Stepwise mutation of a minibinder against peroxisomal-coenzyme A synthetase

Target, peroxisomal-coenzyme A synthetase (possibly a single domain): MHGVRDKQGRGLSGRLKELINRGGEKISPLEVDGALLAHPWVAEAVSFGAPDPKYGEVVAAAVVLKEGWEGAFEGADEAAKEAAAVESIREATGKVLSGFKVPGKGLLFVTKALPKGATGKVQRRHMPAAFLGDKA

Starting design, a 94-residue minibinder: GEVRHEERETVTLKSGNRLTITETRRADGEIPVTIELRRPPTERERRIRFAAENVAESARYRFRRRHPNPTDAEARAFMREVIDTLVRVIRSLQ

Structure prediction before any mutation:
């Protein structure tokens, strides 16, 4: 059985499907999420796989920032503040994770809220459509 | 690769350094964006370049997915929108 369920009978298909497979390297989204959450501005984080022509998948992530995070950037253009936050978070994350596990350049998104599924819970499987422009 | 069209913009930073954004539409359909500084950058200037590069790469990723075979008009509109955004971001962060 290739991991449809764990020992407690809970379905593993979500967890197994949530592993990011970058060119054969299996990356735990939980490890990436934890590193992102360590940044002092990050309130919520969810990592996910983004399609990549070279590696099949690469690491991407979305973050919600804490209220008041932008104190030093007060008055700056909104796109500029988010760009600075992205740079800071990627740099800090690169200090604690191997480079291939860091959300890729252009693949760390800032949002006001993470999308929620029908149950009201954040679900990793919905993130690619929400942030990568996957629309039929 | 072979260049079909190029957009270029230069921003003079408060330090006096010059930052040049170049967008290139290549024959293979890719639109690489480069951001170069005339002089070796300070730490702050390096961070500004990285921030702008993240913006450009995010826009490029979404564009490729939405427009796998863009028309010339779509590509040019994208290039103009991105370069205007990058100039605004760079000026705001310096």
């Amino acid at each position: 059985m290739h991991g449809v369920r764990d020992k407690q009978g809970r379905g593993l298909s979500g967890r197994l499907k949530e592993l990011i497979n970058r060119g054969g390297e299996k990356i735990s989204p939980l490890e990436v999420d934890g590193a992102l959450l360590a940044h002092p501005w990050v309130a919520e984080a969810v990592s996910f796989g983004a399609p990549d022509p070279k590696y099949g998948e690469v690491v991407a992530a979305a973050v919600v920032l804490k209220e008041g995070w932008e104190g030093a950037f007060e008055g700056a253009d909104e796109a500029a503040k988010e760009a600075a936050a992205v740079e800071s978070i990627r740099e800090a994350t690169g200090k604690v994770l191997s480079g291939f596990k860091v959300p890729g350049k252009g693949l760390l998104f800032v949002t006001k809220a993470l999308p929620k599924g029908a149950t009201g819970k954040v679900q990793r499987r919905h993130m690619p459509a929400a942030f990568l422009g996957d629309k039929a | 690769g072979e260049v079909r069209h190029e957009e270029r913009e230069t921003v003079t930073l408060k330090s006096g350094n010059r930052l040049t954004i170049t967008e290139t539409r290549r024959a293979d359909g890719e639109i690489p964006v480069t951001i170069e500084l005339r002089r070796p950058p300070t730490e702050r200037e390096r961070r500004i370049r990285f921030a702008a590069e993240n913006v450009a790469e995010s826009a490029r990723y979404r564009f490729r997915r939405r427009h796998p075979n863009p028309t010339d008009a779509e590509a040019r509109a994208f290039m103009r929108e991105v370069i205007d955004t990058l100039v605004r971001v760079i000026r705001s962060l310096q």

The target site comprises a helical stretch from Ala79 to Glu91, the loop residue Asp77, a loop from Gly104 to Leu107, strand residues including Pro51 and Phe109, and the region around Leu132. The binder's first helix runs across the site from Glu87 to Leu132, and its second helix meets Asp77, Ala79 and Ala80. All structures and binding effects described here are model predictions, and none is an experimental result. Each step mutates the binder and is compared with the baseline, the best design up to that point.

The first step is R62A, and predicted affinity decreases sharply. In the first helix, binder Arg62 lies against target Phe109 and hydrogen-bonds to the backbone of Phe131. Alanine has neither the reach nor the donor groups for these roles, which may explain why the variant cannot be placed with confidence. The starting design remains the baseline.

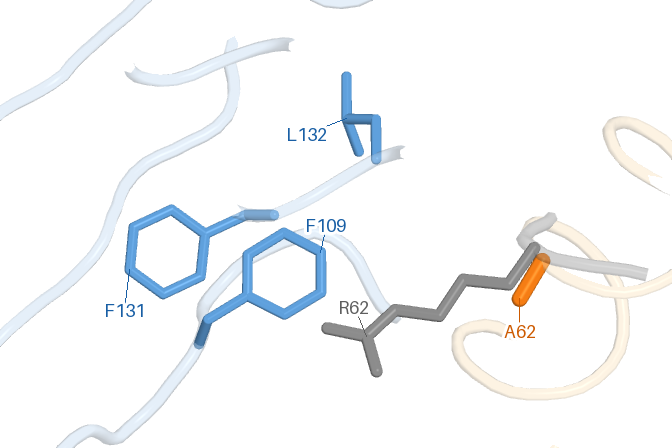
R62A is shown near target Phe109, Phe131 and Leu132, with the old side chain in gray, the new one in orange and target residues in blue. Each close-up shows one of several predicted models, with close polar atoms joined by dashes; the text follows the consensus of the predictions, so the two can differ.

H5V is favored by the calculation. Position 5, in the binder's first strand, has no persistent target contact as histidine or valine, and binder Val55 loses its packing against target Ala83, so the contacts do not explain the gain. Valine suits β-strands and may steady the fold. H5V is carried forward.

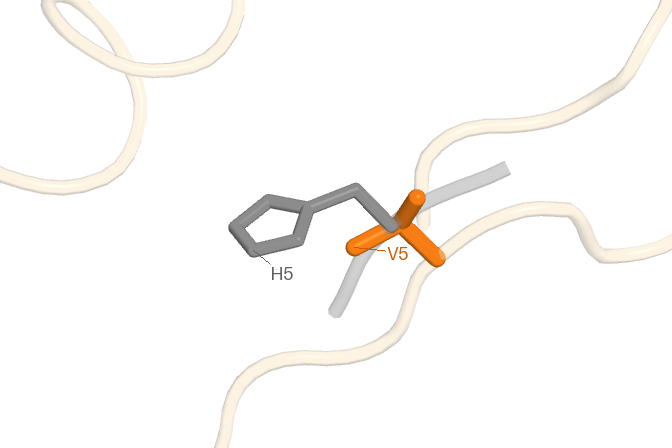
H5V is shown with no target residue near enough to be drawn.

For R66S, the predicted effect is negative. Arg66, late in the binder's first helix, rests on the target's terminal Ala136 and shares a backbone-to-backbone hydrogen bond with it. Serine keeps neither contact, although binder Val55 regains target Ala83. The long side chain may help hold the target's tail, and arginine stays.

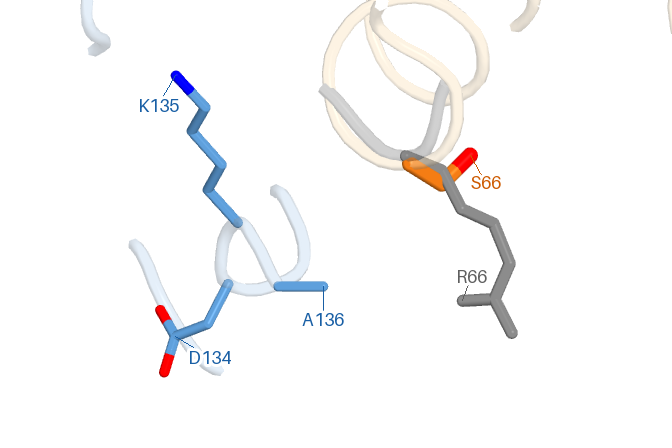
R66S is shown beside target Asp134, Lys135 and Ala136.

With Y61R, the modelled interaction gets much weaker. Binder Tyr61, in the first helix, sits against target Pro51, Leu107 and Leu132 and hydrogen-bonds to the Pro51 backbone. The arginine variant has no reliable placement and is dropped. A flexible, charged side chain is probably a poor substitute for a ring in this nonpolar patch.

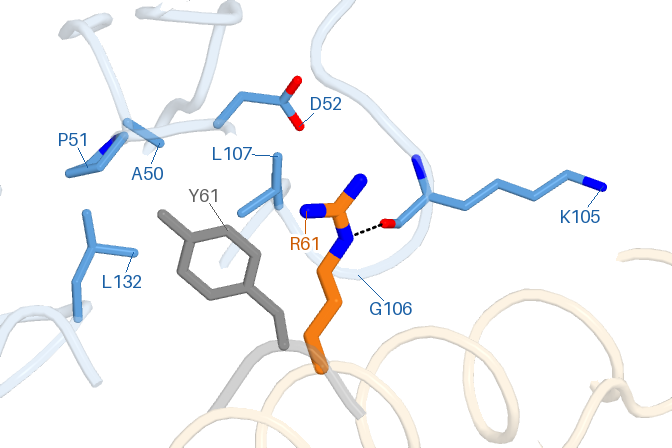
Y61R is shown among target Pro51, Leu107 and Leu132.

N54W is computed to be strongly unfavorable. Midway along the first helix, binder Asn54 touches target Val86 and hydrogen-bonds to Arg90 and the Gly106 backbone. No dependable complex emerges with tryptophan, whose bulky ring presumably cannot fit this polar niche. The baseline is unchanged.

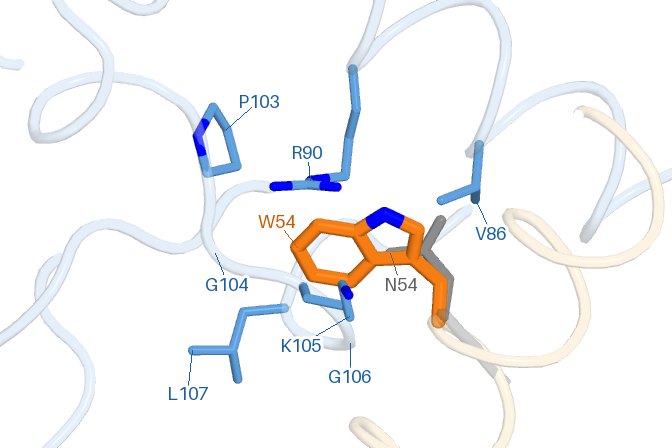
N54W, laid onto the earlier design's pose, is shown near target Val86, Arg90 and Gly106.

At the same position, N54R lowers predicted affinity steeply. The binding mode becomes uncertain, and the mutation is discarded. Arginine can form hydrogen bonds, but it is much longer than asparagine and brings positive charge toward target Arg90 and Lys105. Together with tryptophan, it suggests that the position needs a compact side chain.

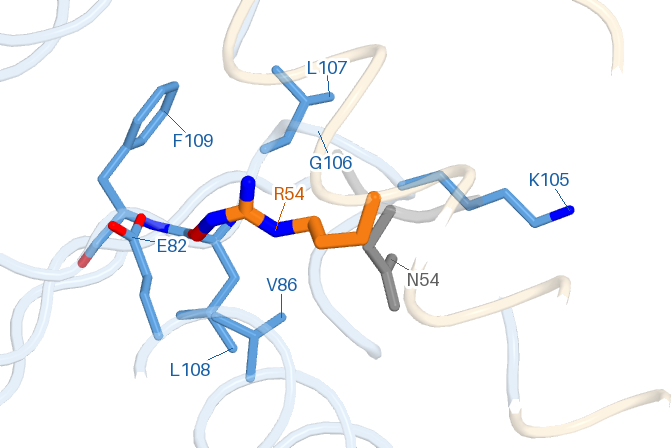
N54R is shown near target Val86, Lys105 and Gly106.

The combination R47H/R65E/L93Y is heavily disfavored by the calculation. In the baseline, binder Arg47 forms salt bridges with target Glu87 and Glu91, Arg65 hydrogen-bonds to the backbone of Leu132 and Gly133, and Leu93 in the second helix rests on Ala80. Histidine is shorter and mostly neutral, glutamate cannot donate those hydrogen bonds, and tyrosine adds bulk. Any of these could account for the unresolved placement, and none is kept.

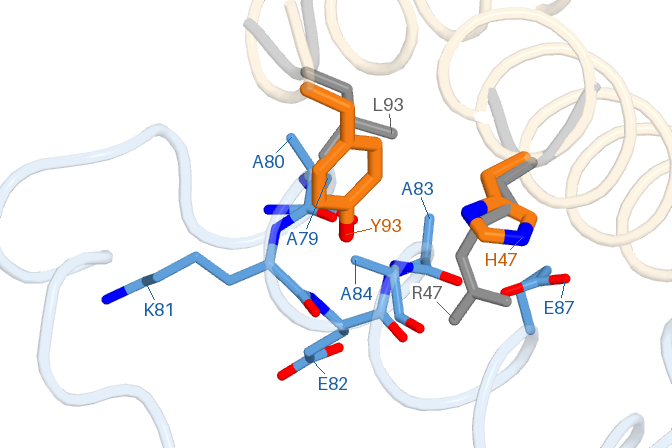
R47H and L93Y, laid onto the earlier design's pose, are shown near target Ala80, Ala83, Ala84 and Glu87.

L93F alone has a large negative predicted effect. Phenylalanine lies on target Ala83 and Ala84, whereas leucine lay on Ala80. Meanwhile binder Arg47, Ala51 and Asn54 lose their packing against target Glu87, Ala83 and Val86, respectively. The ring appears to pry the first helix away from the target, so its new contacts come at a cost. Leucine is retained.

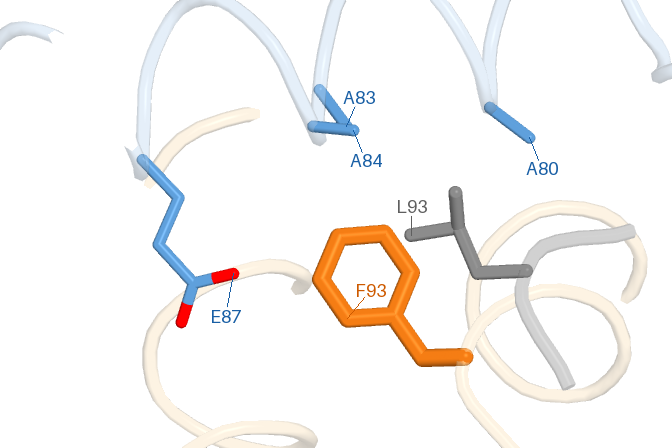
L93F is shown against target Ala80, Ala83, Ala84 and Glu87.

Under R65Q/H67F, predicted affinity decreases markedly. Binder Arg65 contacts target Leu132 and the neighboring backbone, while His67, in the loop after the first helix, only grazes Ala136. The variant lacks a well-defined binding mode and is set aside. Shortening and neutralizing Arg65 is a plausible cause, though the phenylalanine may also contribute.

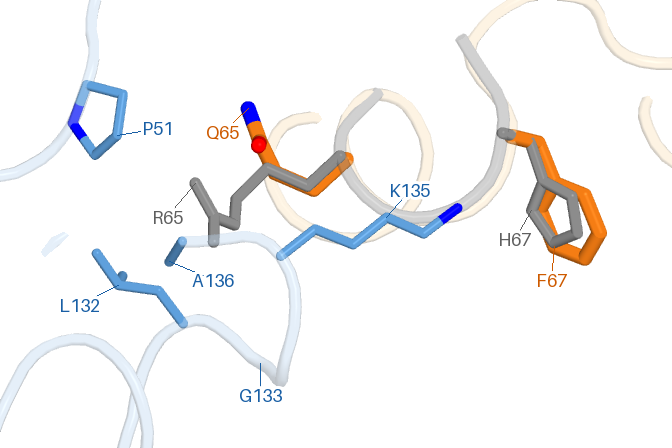
R65Q and H67F are shown near target Leu132, Gly133, Lys135 and Ala136.

The modelled interaction gets stronger with E57A/V89I. In the binder's first helix, Ala57 lies against target Lys105 as glutamate did. In the second, Ile89 covers Ala79 and Ala80 as valine did, while binder Arg88 stops packing against Asp77. Isoleucine may cover the small alanines more fully, and both new residues suit a helix well, but their effects are not separated. Both enter the baseline.

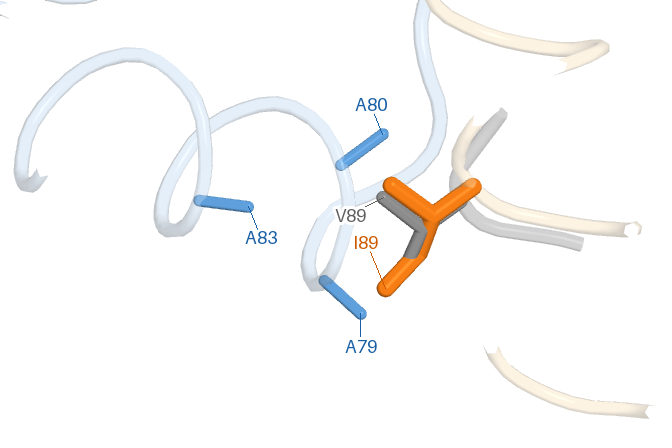
V89I is shown against target Ala79, Ala80 and Ala83.

R47V/R66Y/I89V produces a steep fall in predicted affinity. Valine at binder position 47 cannot make the salt bridges to target Glu87 and Glu91, tyrosine replaces an arginine now only brushing Asp134 and Ala136, and position 89 reverts to its smaller residue. The complex is no longer confidently modelled. Lost charge pairing is a likely, though unisolated, cause, and the baseline stands.

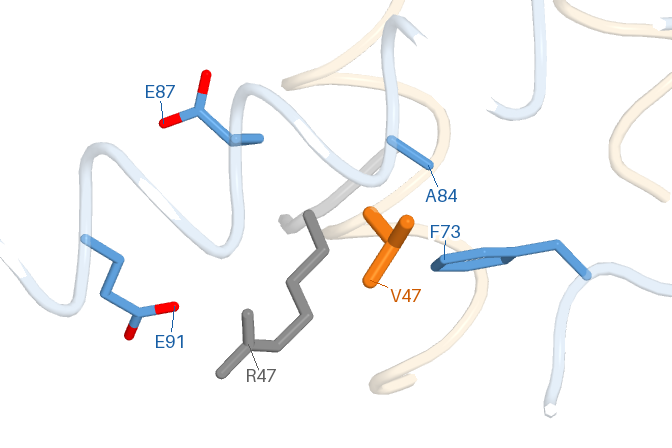
R47V is shown near target Ala84, Glu87 and Glu91.

For T34R/F50N/N54D, the predicted effect is positive. In the binder's first helix, Asn50 keeps phenylalanine's contact with target Glu87 and adds a hydrogen bond to it. Asp54 retains the hydrogen bond to the Gly106 backbone but exchanges Val86 and Arg90 for contact with Lys105. Position 34, in the third strand, has no lasting target contact before or after.

Elsewhere, binder Arg62 and Arg65 lose their hydrogen bonds to the backbone of target Phe131 and Gly133, respectively. A polar partner for Glu87 and a short acid beside Lys105 may outweigh these losses, although no single mutation can be credited. All three are carried forward.

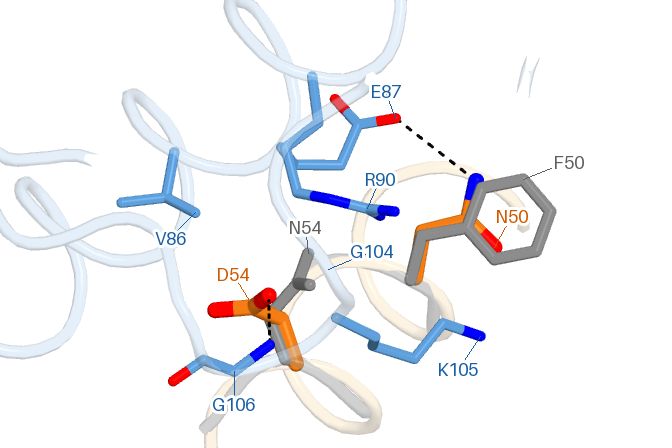
N54D and F50N are shown near target Glu87, Arg90, Lys105 and Gly106.

N50F/A57F is strongly disfavored by the calculation. It removes binder Asn50's hydrogen bond to target Glu87 and puts a ring where Ala57 meets Lys105, leaving the placement in doubt. Earlier baselines accommodated Phe50, so crowding at position 57 is a reasonable suspect, but Phe50 is untested alone alongside Asp54. Neither mutation is adopted.

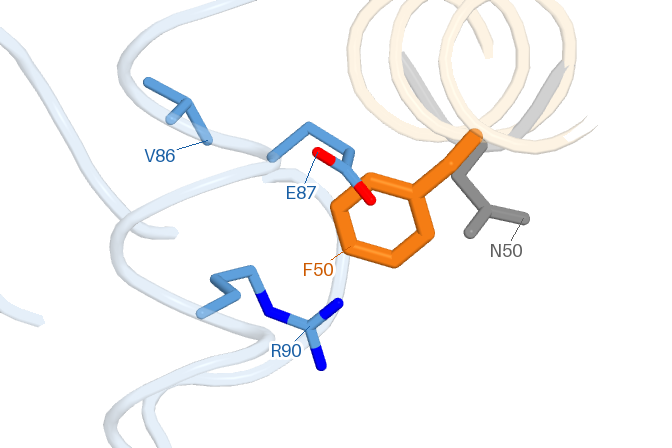
N50F, laid onto the earlier design's pose, is shown near target Val86, Glu87 and Arg90.

With R46K/Y61W/S92K, predicted affinity decreases substantially. Binder Lys46 loses arginine's salt bridge to target Glu91. Trp61 keeps Leu107 but gives up Leu132 and the hydrogen bond to Pro51, and Lys92 merely skims Asp77 and Ala80, where serine bonded to the Asp77 backbone.

Binder Ser58 and Ile89 also lose their Gly106 hydrogen bond and Ala80 contact, respectively. Gains include Asp54 meeting target Val86 and pairing with Arg90, Arg65 touching Gly133, and Glu43 leaving the like-charged Glu91. These apparently cannot offset losses spread across both helices, and the variant is rejected.

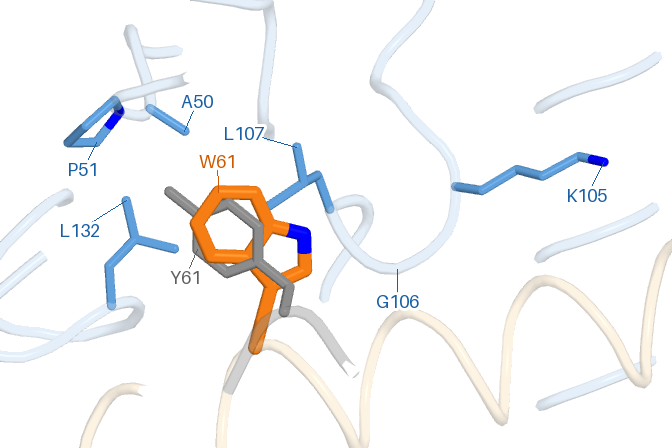
Y61W is shown among target Pro51, Leu107 and Leu132.

N50F/V55A/Y61F weakens the modelled interaction greatly. Phenylalanine cannot make binder Asn50's hydrogen bond to target Glu87, and at position 61 it lacks the hydroxyl that probably bonds to the Pro51 backbone. Val55 has only marginal contact with Ala83, though it could support the fold. No trustworthy arrangement results, perhaps because of the lost polar contacts, and the baseline holds.

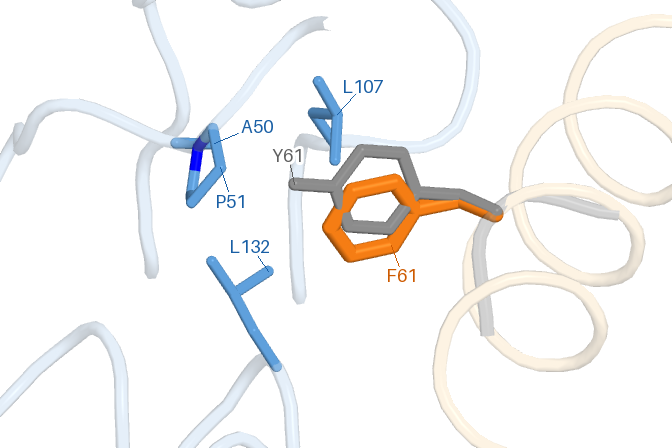
Y61F, laid onto the earlier design's pose, is shown near target Pro51, Leu107 and Leu132.

The single mutation E53M is computed to be highly unfavorable. Binder Glu53, in the first helix, forms a salt bridge with target Lys105. Methionine is similar in length but uncharged, and the variant cannot be positioned reliably. This points to the negative charge as the important feature, and glutamate stays.

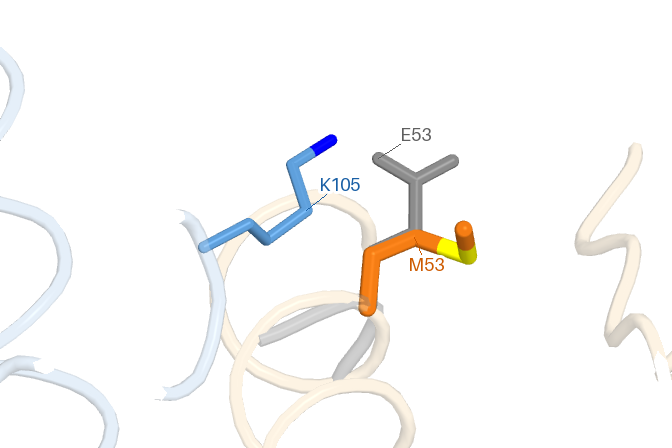
E53M, laid onto the earlier design's pose, is shown beside target Lys105.

For N50W/S58R/Y61F, the predicted effect is strongly negative. Binder Ser58 sits close against target Gly106 and hydrogen-bonds to its backbone, a spacing that probably leaves little room for arginine. Tryptophan adds bulk beside Glu87, and phenylalanine again removes the Tyr61 hydroxyl. With no settled binding mode, the causes cannot be separated, and the set is dropped.

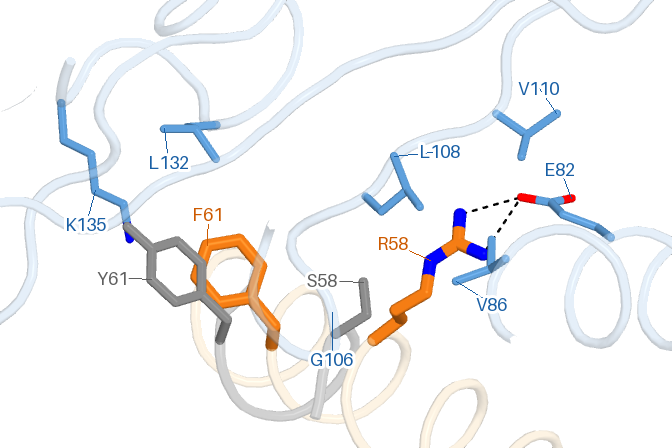
S58R and Y61F are shown near target Val86, Gly106, Leu108 and Leu132.

D54E/S58N/Y61R brings a large decrease in predicted affinity. It lengthens binder Asp54 and Ser58, which both bond to the target Gly106 backbone, and replaces the Tyr61 ring. The placement is uncertain, and the baseline is kept. Y61R was already very unfavorable on an earlier baseline, so little can be concluded about the other two.

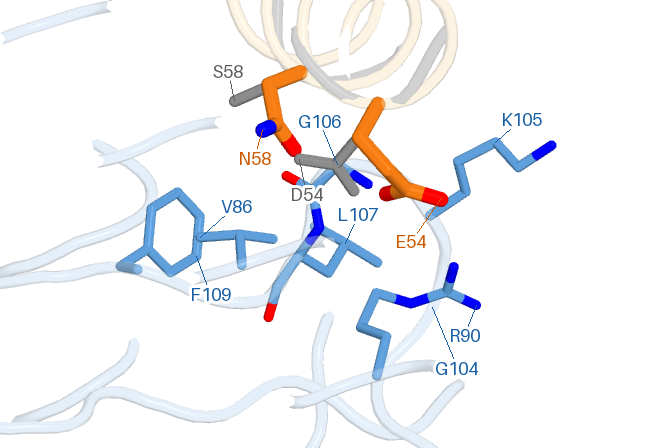
D54E and S58N, laid onto the earlier design's pose, are shown near target Arg90, Lys105 and Gly106.

The calculation strongly disfavors D54E/R65K/I89Y. Binder positions 54 and 65 keep their charges but change in reach and hydrogen-bond geometry at target Gly106 and Leu132, while tyrosine puts a ring against Ala79 and Ala80. No convincing complex is obtained, and none is retained. Matching charge may be insufficient, or the tyrosine alone may be too large.

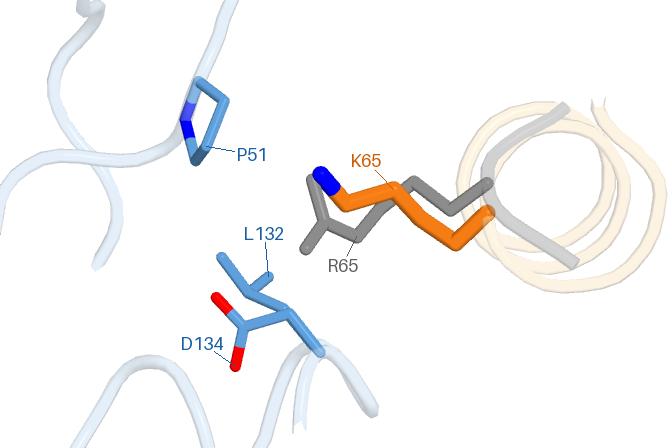
R65K, laid onto the earlier design's pose, is shown near target Pro51, Leu132 and Asp134.

The best design overall carries H5V/T34R/F50N/N54D/E57A/V89I. Its predicted binding is far stronger than that of the starting design, and its interface is modelled with confidence.

Final design: GEVRVEERETVTLKSGNRLTITETRRADGEIPVRIELRRPPTERERRIRNAAEDVAASARYRFRRRHPNPTDAEARAFMREVIDTLVRIIRSLQ

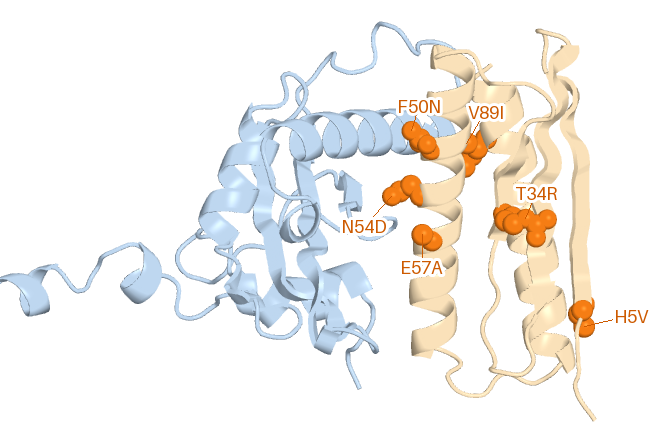
The whole final complex is shown with the target in pale blue, the binder in pale orange and side chains that differ from the start as orange spheres.

Against this target, the predictions favor a first helix whose charges complement the surface: Arg46 and Arg47 toward target Glu91 and Glu87, and Glu53 against Lys105. Its center favors compact residues, with Asn50 bonding to Glu87, Asp54 and Ser58 bonding to the Gly106 backbone, and alanines at 51 and 57. Tyr61 supplies both a ring for Leu107 and Leu132 and a hydrogen bond to Pro51, with arginines preferred at 62, 65 and 66. On the second helix, aliphatic Ile89 and Leu93 cover the target's alanines, while Arg88 and Ser92 engage Asp77.

The clearest things to avoid, by these predictions, are large side chains at 54, a ring at 93, loss of the charge at 53, arginine in place of Tyr61, and truncation of Arg62 or Arg66. Preferences at 46, 47, 50, 57, 58, 65, 89 and 92 rest on combined mutations and are less certain, while those at 51 and 88 rest on modelled contacts alone.